# Mutating an antibody against a KTSC domain

The target was a KTSC domain-containing protein from Pseudomonadota, and the binder an antibody Fv. All structures and binding effects here were computed, and none has been tested experimentally.

Target sequence: MKRRRVDSTNITSIGYDERTKILEIEFNSGSTYQYNNVPVSEYIKLINADSVGKHFHQNIKNNYGFKKL

Starting design: VH: EVHLVESGGALVKPGGSLKLSCAASGFTFSNSQMSWVRQTPDKRLEWVATIYGKGGTTYYPDSVKGQFTISRDNAKNTLYLQMSSLKSEDTAMYYCSIHNDYGMEYWGQGTSVTVSS VL: DVLMTQTPLSLPVSLGDQASISCKSSQSIPSDPFQPDLEWYLQKPGQSPKLLVYKISERLSGVPDRFSGSGSGTDFTLKISRVEAEDLGTYYCFQSLYQPHAFGGGTKLEIK

The two are predicted to dock like this:
């Protein structure tokens, strides 16, 4: 999945596949995670948020299932 | 205050079915990641199911996959565990729990399931 | 599957002693931001398990500072600097990063 880099203290890059509804996040640690069943509206809010890390913590973390790659 | 109460535990024969309930209050139920954890008579803890609040994703270990089904009713603030084809190995105390930023901070008191001839 | 191995299985102590409990995982558990990694739970007799430590080393609010979690990679430790009677019970480590989630086998802290 292609990812775009973001300006965040914790997140390096974010990708999204609208066909599969998978949100992919690379953290500054170098680890990559996929979040399942994420609607495109949630992805759009995330990439347009004033703080990508804060938005992820408040709205995505703990709310969607995930897999570590 | 967060409050979780499990119910529906019973004595059942092998091959039987049972549906457990976990009544929840004191938090936003519809967004919450929730789990079932069982404790066998030898005191080992085993995670058996998780359901996420958004997207509806569920996870199970292979030991209960296809046998147990986790579900939720957000209108009733209730978590369920449907168990089928029960075996003696499924004898345990069953707890529901809420995952938050810290982990499984809140647990119910448990409901007892005994599978015996 | 990630295997979580706790040692010892039983840890007899005198009150005031230091206690140390080991948890080893069969795979590395990195400490990533926003993701769970390694937690410690205490179950006192007749009670449900209670969370003590999350993110390897962070104490939940209300947990005494005599509890100290540490470790990285595959090796994790919970220490109690001065055991009190209220600390007795069974301790479990837990990981929820990988599927399936897994508890350690437990360590019973008891008076010798």
């Amino acid at each position: 999945m292609k990812r775009r880099r973001v300006d965040s203290t914790n997140i390096t890059s974010i990708g999204y596949d609208e066909r599969t509804k998978i949100l992919e996040i690379e953290f500054n640690s170098g680890s990559t995670y996929q979040y399942n069943n994420v609607p495109v509206s949630e992805y759009i809010k995330l990439i347009n948020a004033d703080s990508v890390g804060k938005h992820f913590h408040q709205n995505i973390k703990n709310n969607y299932g995930f897999k570590k790659l | 205050e967060v409050h979780l109460v499990e119910s529906g535990g019973a004595l059942v024969k092998p091959g039987g079915s049972l549906k457990l309930s976990c009544a929840a209050s004191g938090f936003t139920f519809s967004n919450s990641q929730m789990s079932w954890v069982r404790q066998t008579p030898d005191k080992r803890l085993e995670w058996v199911a998780t359901i996420y609040g958004k997207g509806g994703t569920t996870y199970y270990p292979d030991s209960v996959k296809g046998q147990f089904t986790i579900s939720r009713d957000n209108a009733k603030n209730t978590l369920y565990l449907q168990m089928s084809s029960l075996k003696s190995e499924d004898t345990a105390m069953y707890y529901c729990s809420i995952h938050n930023d810290y982990g499984m901070e809140y647990w119910g008191q448990g409901t007892s399931v005994t599978v015996s001839s | 599957d990630v295997l979580m191995t706790q040692t010892p299985l039983s840890l007899p102590v005198s009150l005031g002693d230091q206690a140390s409990i080991s948890c080893k995982s069969s795979q590395s558990i990195p400490s990533d931001p926003f993701q769970p990694d390694l937690e410690w739970y205490l179950q006192k007799p007749g009670q449900s398990p209670k969370l003590l430590v999350y993110k390897i080393s962070e104490r939940l609010s209300g947990v005494p500072d005599r509890f100290s979690g540490s470790g990285s990679g595959t090796d994790f430790t919970l220490k109690i600097s001065r055991v009190e009677a209220e600390d007795l019970g069974t301790y479990y480590c837990f990981q929820s990063l990988y599927q399936p989630h897994a508890f350690g086998g437990g360590t019973k802290l008891e008076i010798k």

Residues are numbered sequentially along each chain, not by an antibody convention.

In the starting model, heavy CDR-H2 lay along target N63–F66, with heavy K54 forming a salt bridge to target E42. Heavy D101, in CDR-H3, engaged target H57, K61 and N62. Light CDR-L1 set F34 against target F27 and F56, while light CDR-L3 reached target Y33 and K68. Each mutant was compared with its parent, the best design up to that point.

## 1. Heavy G55S and heavy N100D

For predicted binding, heavy G55S with N100D was highly beneficial, and this mutant became the parent. The glycine's backbone had hydrogen-bonded to target N37; serine instead bonded to the target N63 backbone and rested against Y64. Nearby, heavy G53 gained a backbone bond with target N62. Heavy position 100 only shifted from grazing target N62 to grazing K61. The closer backbone pairing may explain the gain, but neither mutation was tested alone.

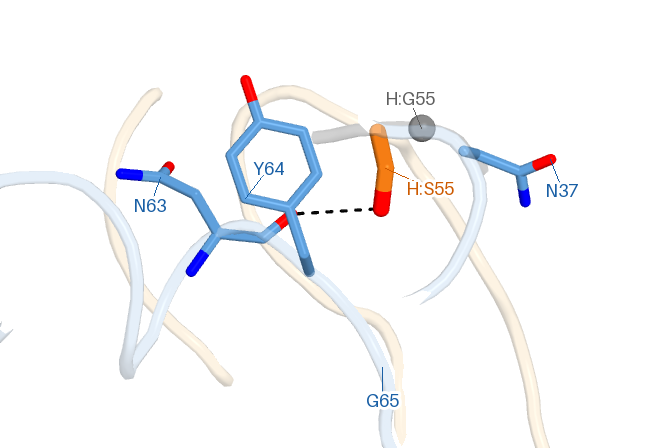
Heavy G55S with target N37, N63, Y64 and G65, showing the old residue in gray, the new in orange and the target in blue. Only one of the repeated predictions is pictured each time, with dashes for its possible hydrogen bonds; the description keeps to bonds found in a majority of the models.

## 2. Heavy G53V and heavy K54S

Modelled binding by the heavy G53V/K54S mutant trailed the parent's badly. It could not be placed reliably on the target, so its contacts are unknown. Valine might crowd the backbone pairing with target N62, and serine cannot replace lysine's salt bridge to target E42.

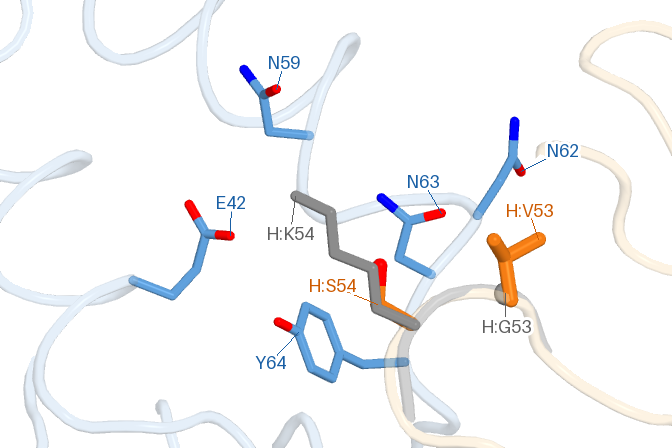
Heavy G53V and K54S with target E42, N59, N62, N63 and Y64.

## 3. Heavy Q33R

With heavy Q33R, predicted affinity fell. Glutamine, in CDR-H1, had leaned against target N62; arginine kept that contact and added a hydrogen bond. Heavy D101 gained a salt bridge to target K61, while light P36 lost touch with target F66. Extra polar contacts did not guarantee improvement.

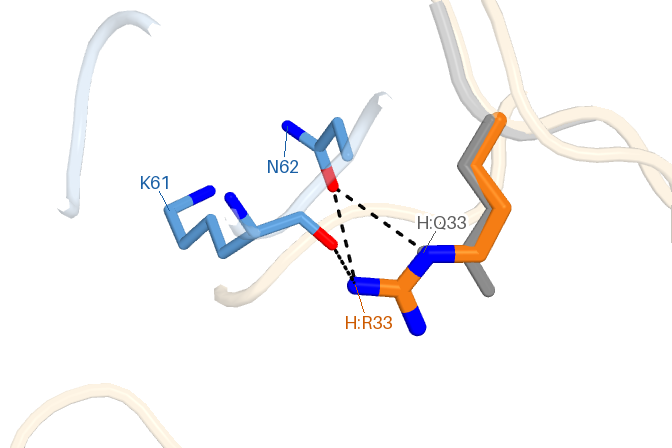
Heavy Q33R with target K61 and N62.

## 4. Light S96T

Next to the parent, light S96T was predicted to bind far worse. Both residues only brushed target F66, and light L97 gained contact with target K68, so the contacts do not explain the loss. Threonine's branching might disturb CDR-L3.

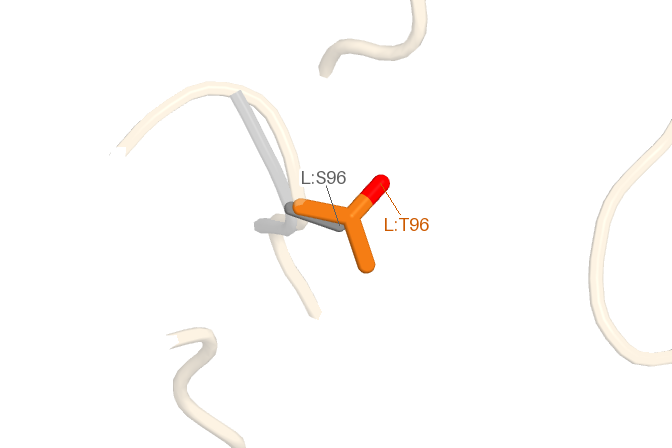
Light S96T, with no target residue close enough to draw.

## 5. Heavy S55G and light Q35G

Heavy S55G with light Q35G was very harmful to predicted binding. Restoring glycine returned heavy position 55 to target N37 and undid the pairing of heavy G53 with target N62. Light Q35 had lain against target F27 and Y33 and hydrogen-bonded to Y35; glycine just skimmed Y33. Either loss could have mattered.

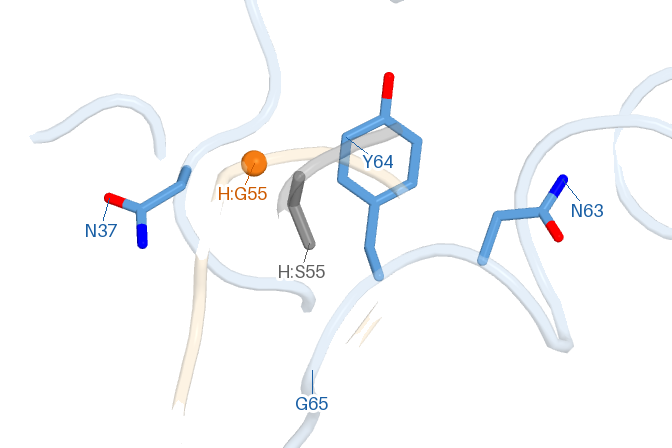
Heavy S55G with target N37, N63, Y64 and G65.

## 6. Heavy K54R and light P30L

Computed binding by the heavy K54R/light P30L mutant fell short of the parent's. Arginine kept the salt bridge to target E42 and added hydrogen bonds to N59. Leucine largely gave up proline's contact with target K68, although light D32 and L97 now engaged that lysine. Losing proline's rigidity may have outweighed these gains, but the two effects cannot be separated.

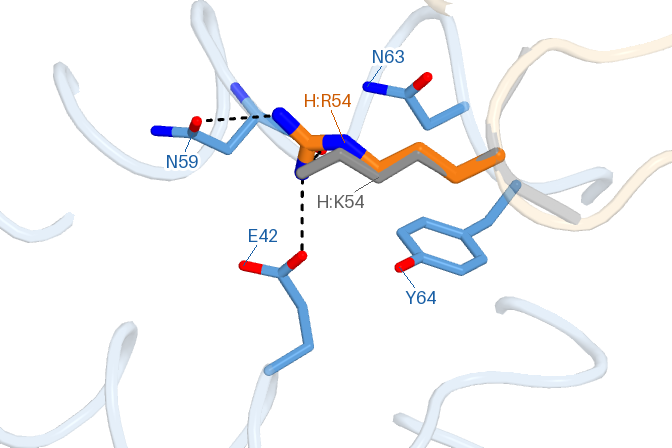
Heavy K54R with target E42, N59, N63 and Y64.

## 7. Heavy N31F

With heavy N31F, expected affinity dropped. Like the asparagine, phenylalanine sat at the fringe of target N62 and N63. The contacts offer no explanation, though a hydrophobic ring would seem to have little to gain at this polar edge.

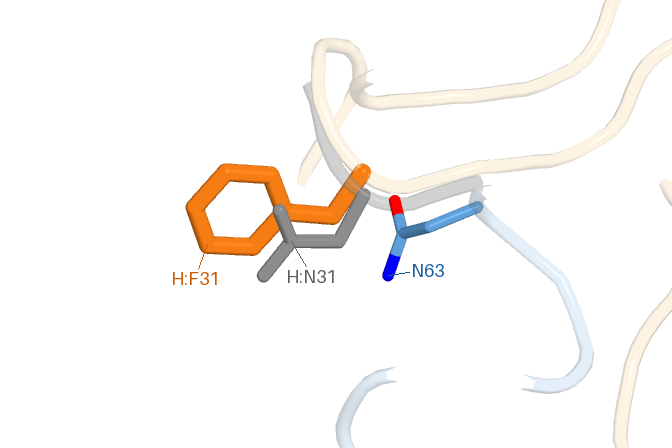
Heavy N31F with target N63.

## 8. Heavy D101L and light P33S

The heavy D101L/light P33S mutant bound much worse than the parent in the prediction. Leucine stayed against target H57 and kept the backbone bond to K61, but lost aspartate's hydrogen bond to H57. Light P33 had nestled against target N10 and F27, whereas serine made only glancing contact with N10 and H57. Both mutations thus gave something up.

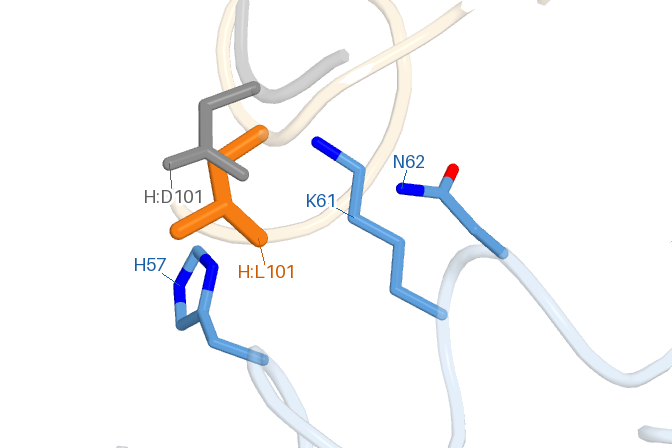
Heavy D101L with target H57, K61 and N62.

## 9. Light P33M

For modelled binding, light P33M was strongly detrimental. Methionine still met target N10 but lost F27, as did light Q35. Together with the previous mutant, this suggests that proline's ring shapes CDR-L1 to fit against target F27.

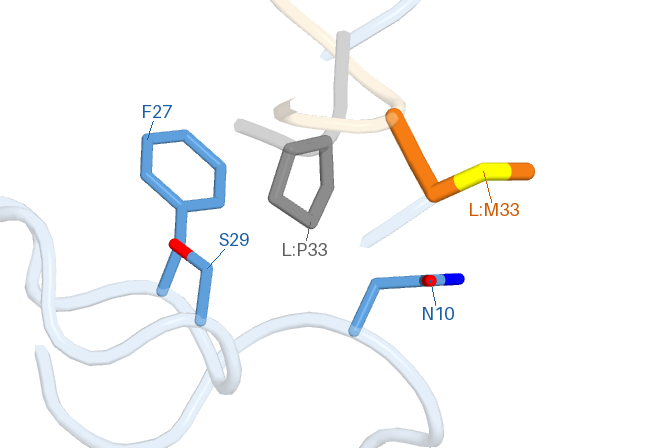
Light P33M with target N10, F27 and S29.

## 10. Heavy S55N

Predicted binding by heavy S55N lagged far behind the parent's. Asparagine remained against target Y64 but traded serine's bonds to the N63 backbone for one to the N36 backbone. Heavy T57 also lost its bond to target N37, and light F34 its bond to target K61. Polarity alone was apparently not enough; serine's shortness probably mattered too.

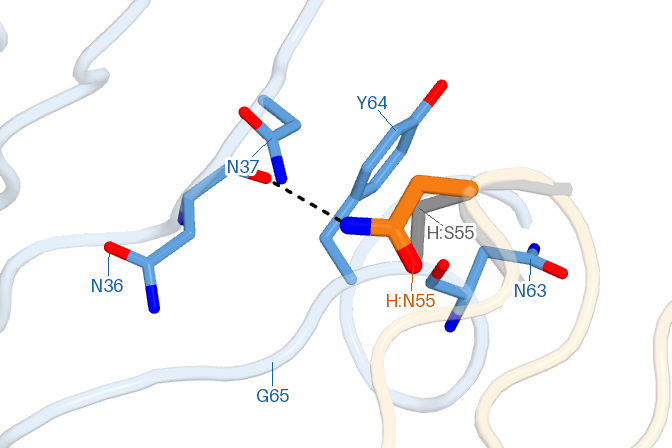
Heavy S55N with target N36, N37, N63, Y64 and G65.

## 11. Heavy G53R and light P36A

With heavy G53R and light P36A, computed affinity fell steeply. No trustworthy bound arrangement emerged. In the parent, the glycine had paired with the target N62 backbone and the proline had touched target F66. Both mutants replacing heavy G53 fared this way, hinting that a side chain does not fit there, although each carried a second mutation.

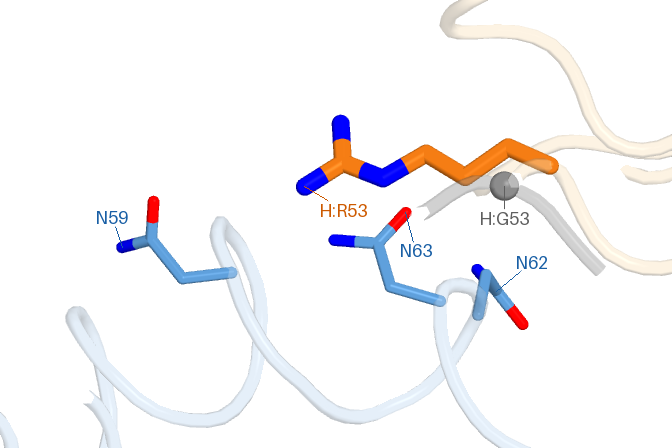
Heavy G53R with target N59, N62 and N63.

## 12. Heavy Q33R and heavy D101N

Next to the parent, heavy Q33R/D101N was predicted to bind better, and it became the new parent. Arginine again hydrogen-bonded to target N62. Asparagine lost aspartate's hydrogen bond to target H57 but stayed against that residue and kept the backbone bond to K61. Because Q33R alone had hurt the same parent, D101N made the difference, by itself or in concert with arginine. The contacts do not show why.

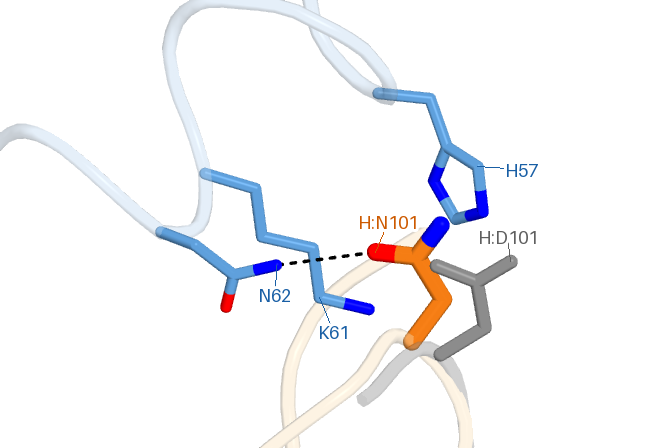
Heavy D101N with target H57, K61 and N62.

## 13. Light Q35M

Light Q35M was harmful to predicted binding. Methionine touched target F27, Y33, Y35, F56 and F66, but lacked glutamine's hydrogen bond to Y35. Heavy N101 also lost its backbone bond to target K61. Broader hydrophobic contact apparently did not make up for the missing bonds.

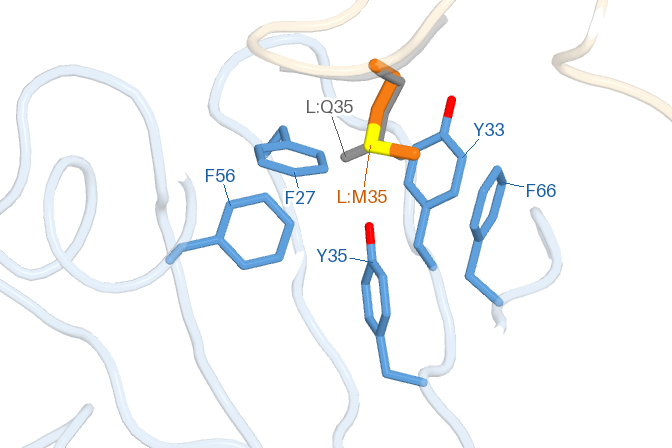
Light Q35M with target F27, Y33, Y35, F56 and F66.

## 14. Heavy S55F

Modelled binding by heavy S55F was far below the parent's. The ring lay against target P39 and Y64, but serine's bonds to the N63 backbone vanished. Glycine and asparagine had also lacked them, which supports their importance.

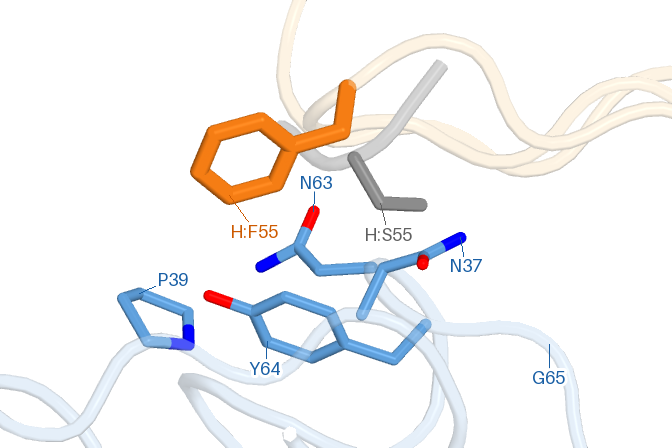
Heavy S55F with target N37, P39, N63, Y64 and G65.

## 15. Heavy N101H and light Y98W

With heavy N101H and light Y98W, predicted affinity dropped sharply. Histidine retained the contacts with target H57 and K61, and tryptophan lay against target K68 as tyrosine had. Either larger side chain may have fitted poorly, but the contacts reveal no cause.

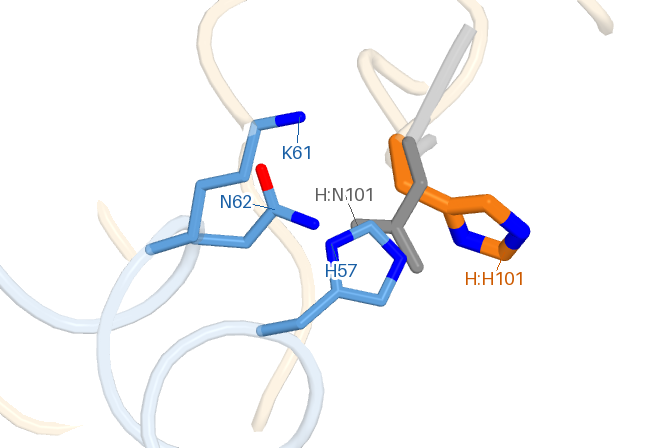
Heavy N101H with target H57, K61 and N62.

## 16. Light P36D

Light P36D was predicted to bind better than the parent and was kept. It exchanged proline's contact with target F66 for a salt bridge to K61, and heavy N101 gained a bond to the target H57 backbone. Heavy R33 now lay close to target K61, so the aspartate may also have offset repulsion between those positive charges.

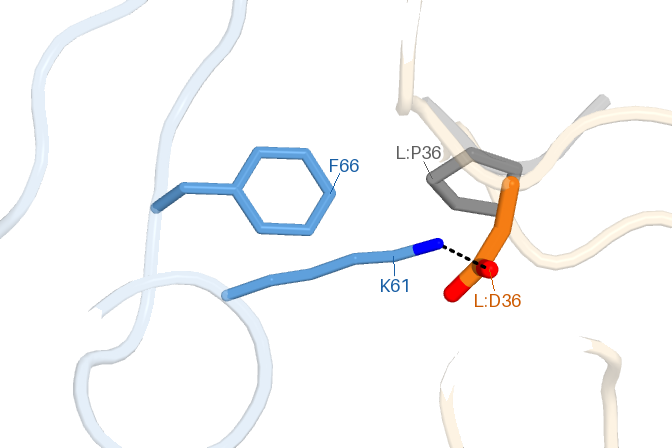
Light P36D with target K61 and F66.

## What this target wants from a binder

The best design carried heavy Q33R, G55S, N100D and D101N, plus light P36D. Its interface was modelled with confidence, and its predicted binding far surpassed that of the start.

Final design: VH: EVHLVESGGALVKPGGSLKLSCAASGFTFSNSRMSWVRQTPDKRLEWVATIYGKSGTTYYPDSVKGQFTISRDNAKNTLYLQMSSLKSEDTAMYYCSIHDNYGMEYWGQGTSVTVSS VL: DVLMTQTPLSLPVSLGDQASISCKSSQSIPSDPFQDDLEWYLQKPGQSPKLLVYKISERLSGVPDRFSGSGSGTDFTLKISRVEAEDLGTYYCFQSLYQPHAFGGGTKLEIK

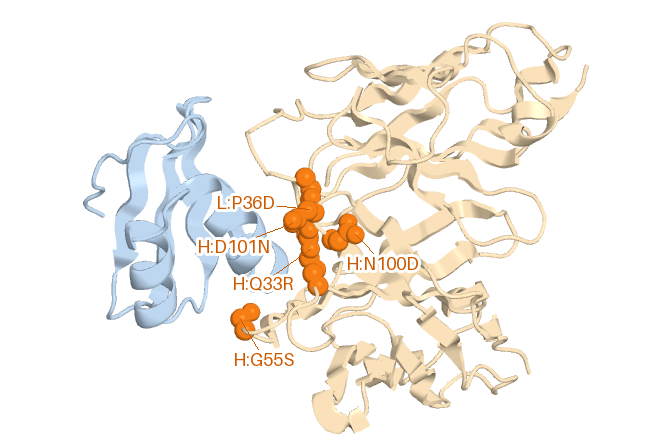
The final complex, with the target pale blue, the binder pale orange and side chains that differ from the start as orange spheres.

The predictions favor close backbone pairing with target N62 and N63, through a small hydroxyl side chain at heavy 55 and probably glycine at heavy 53. Heavy K54 supplied a positive charge for target E42, and heavy Y52 covered target N62–G65. Around target H57–N62, they favor an acid at light 36 to meet K61, and asparagine at heavy 101 together with arginine at heavy 33.

On the target's aromatic patch, they favor proline at light 33 and hydrogen-bonding glutamine at light 35. The neighboring light F34 and D32, which supplied an aromatic ring and hydrogen bonds respectively, were never varied.

The predictions argue against larger residues at heavy 55, phenylalanine at heavy 31, branching at light 96, and heavy R33 alongside D101. Added contacts were a poor guide, especially when they came at the cost of an existing hydrogen bond.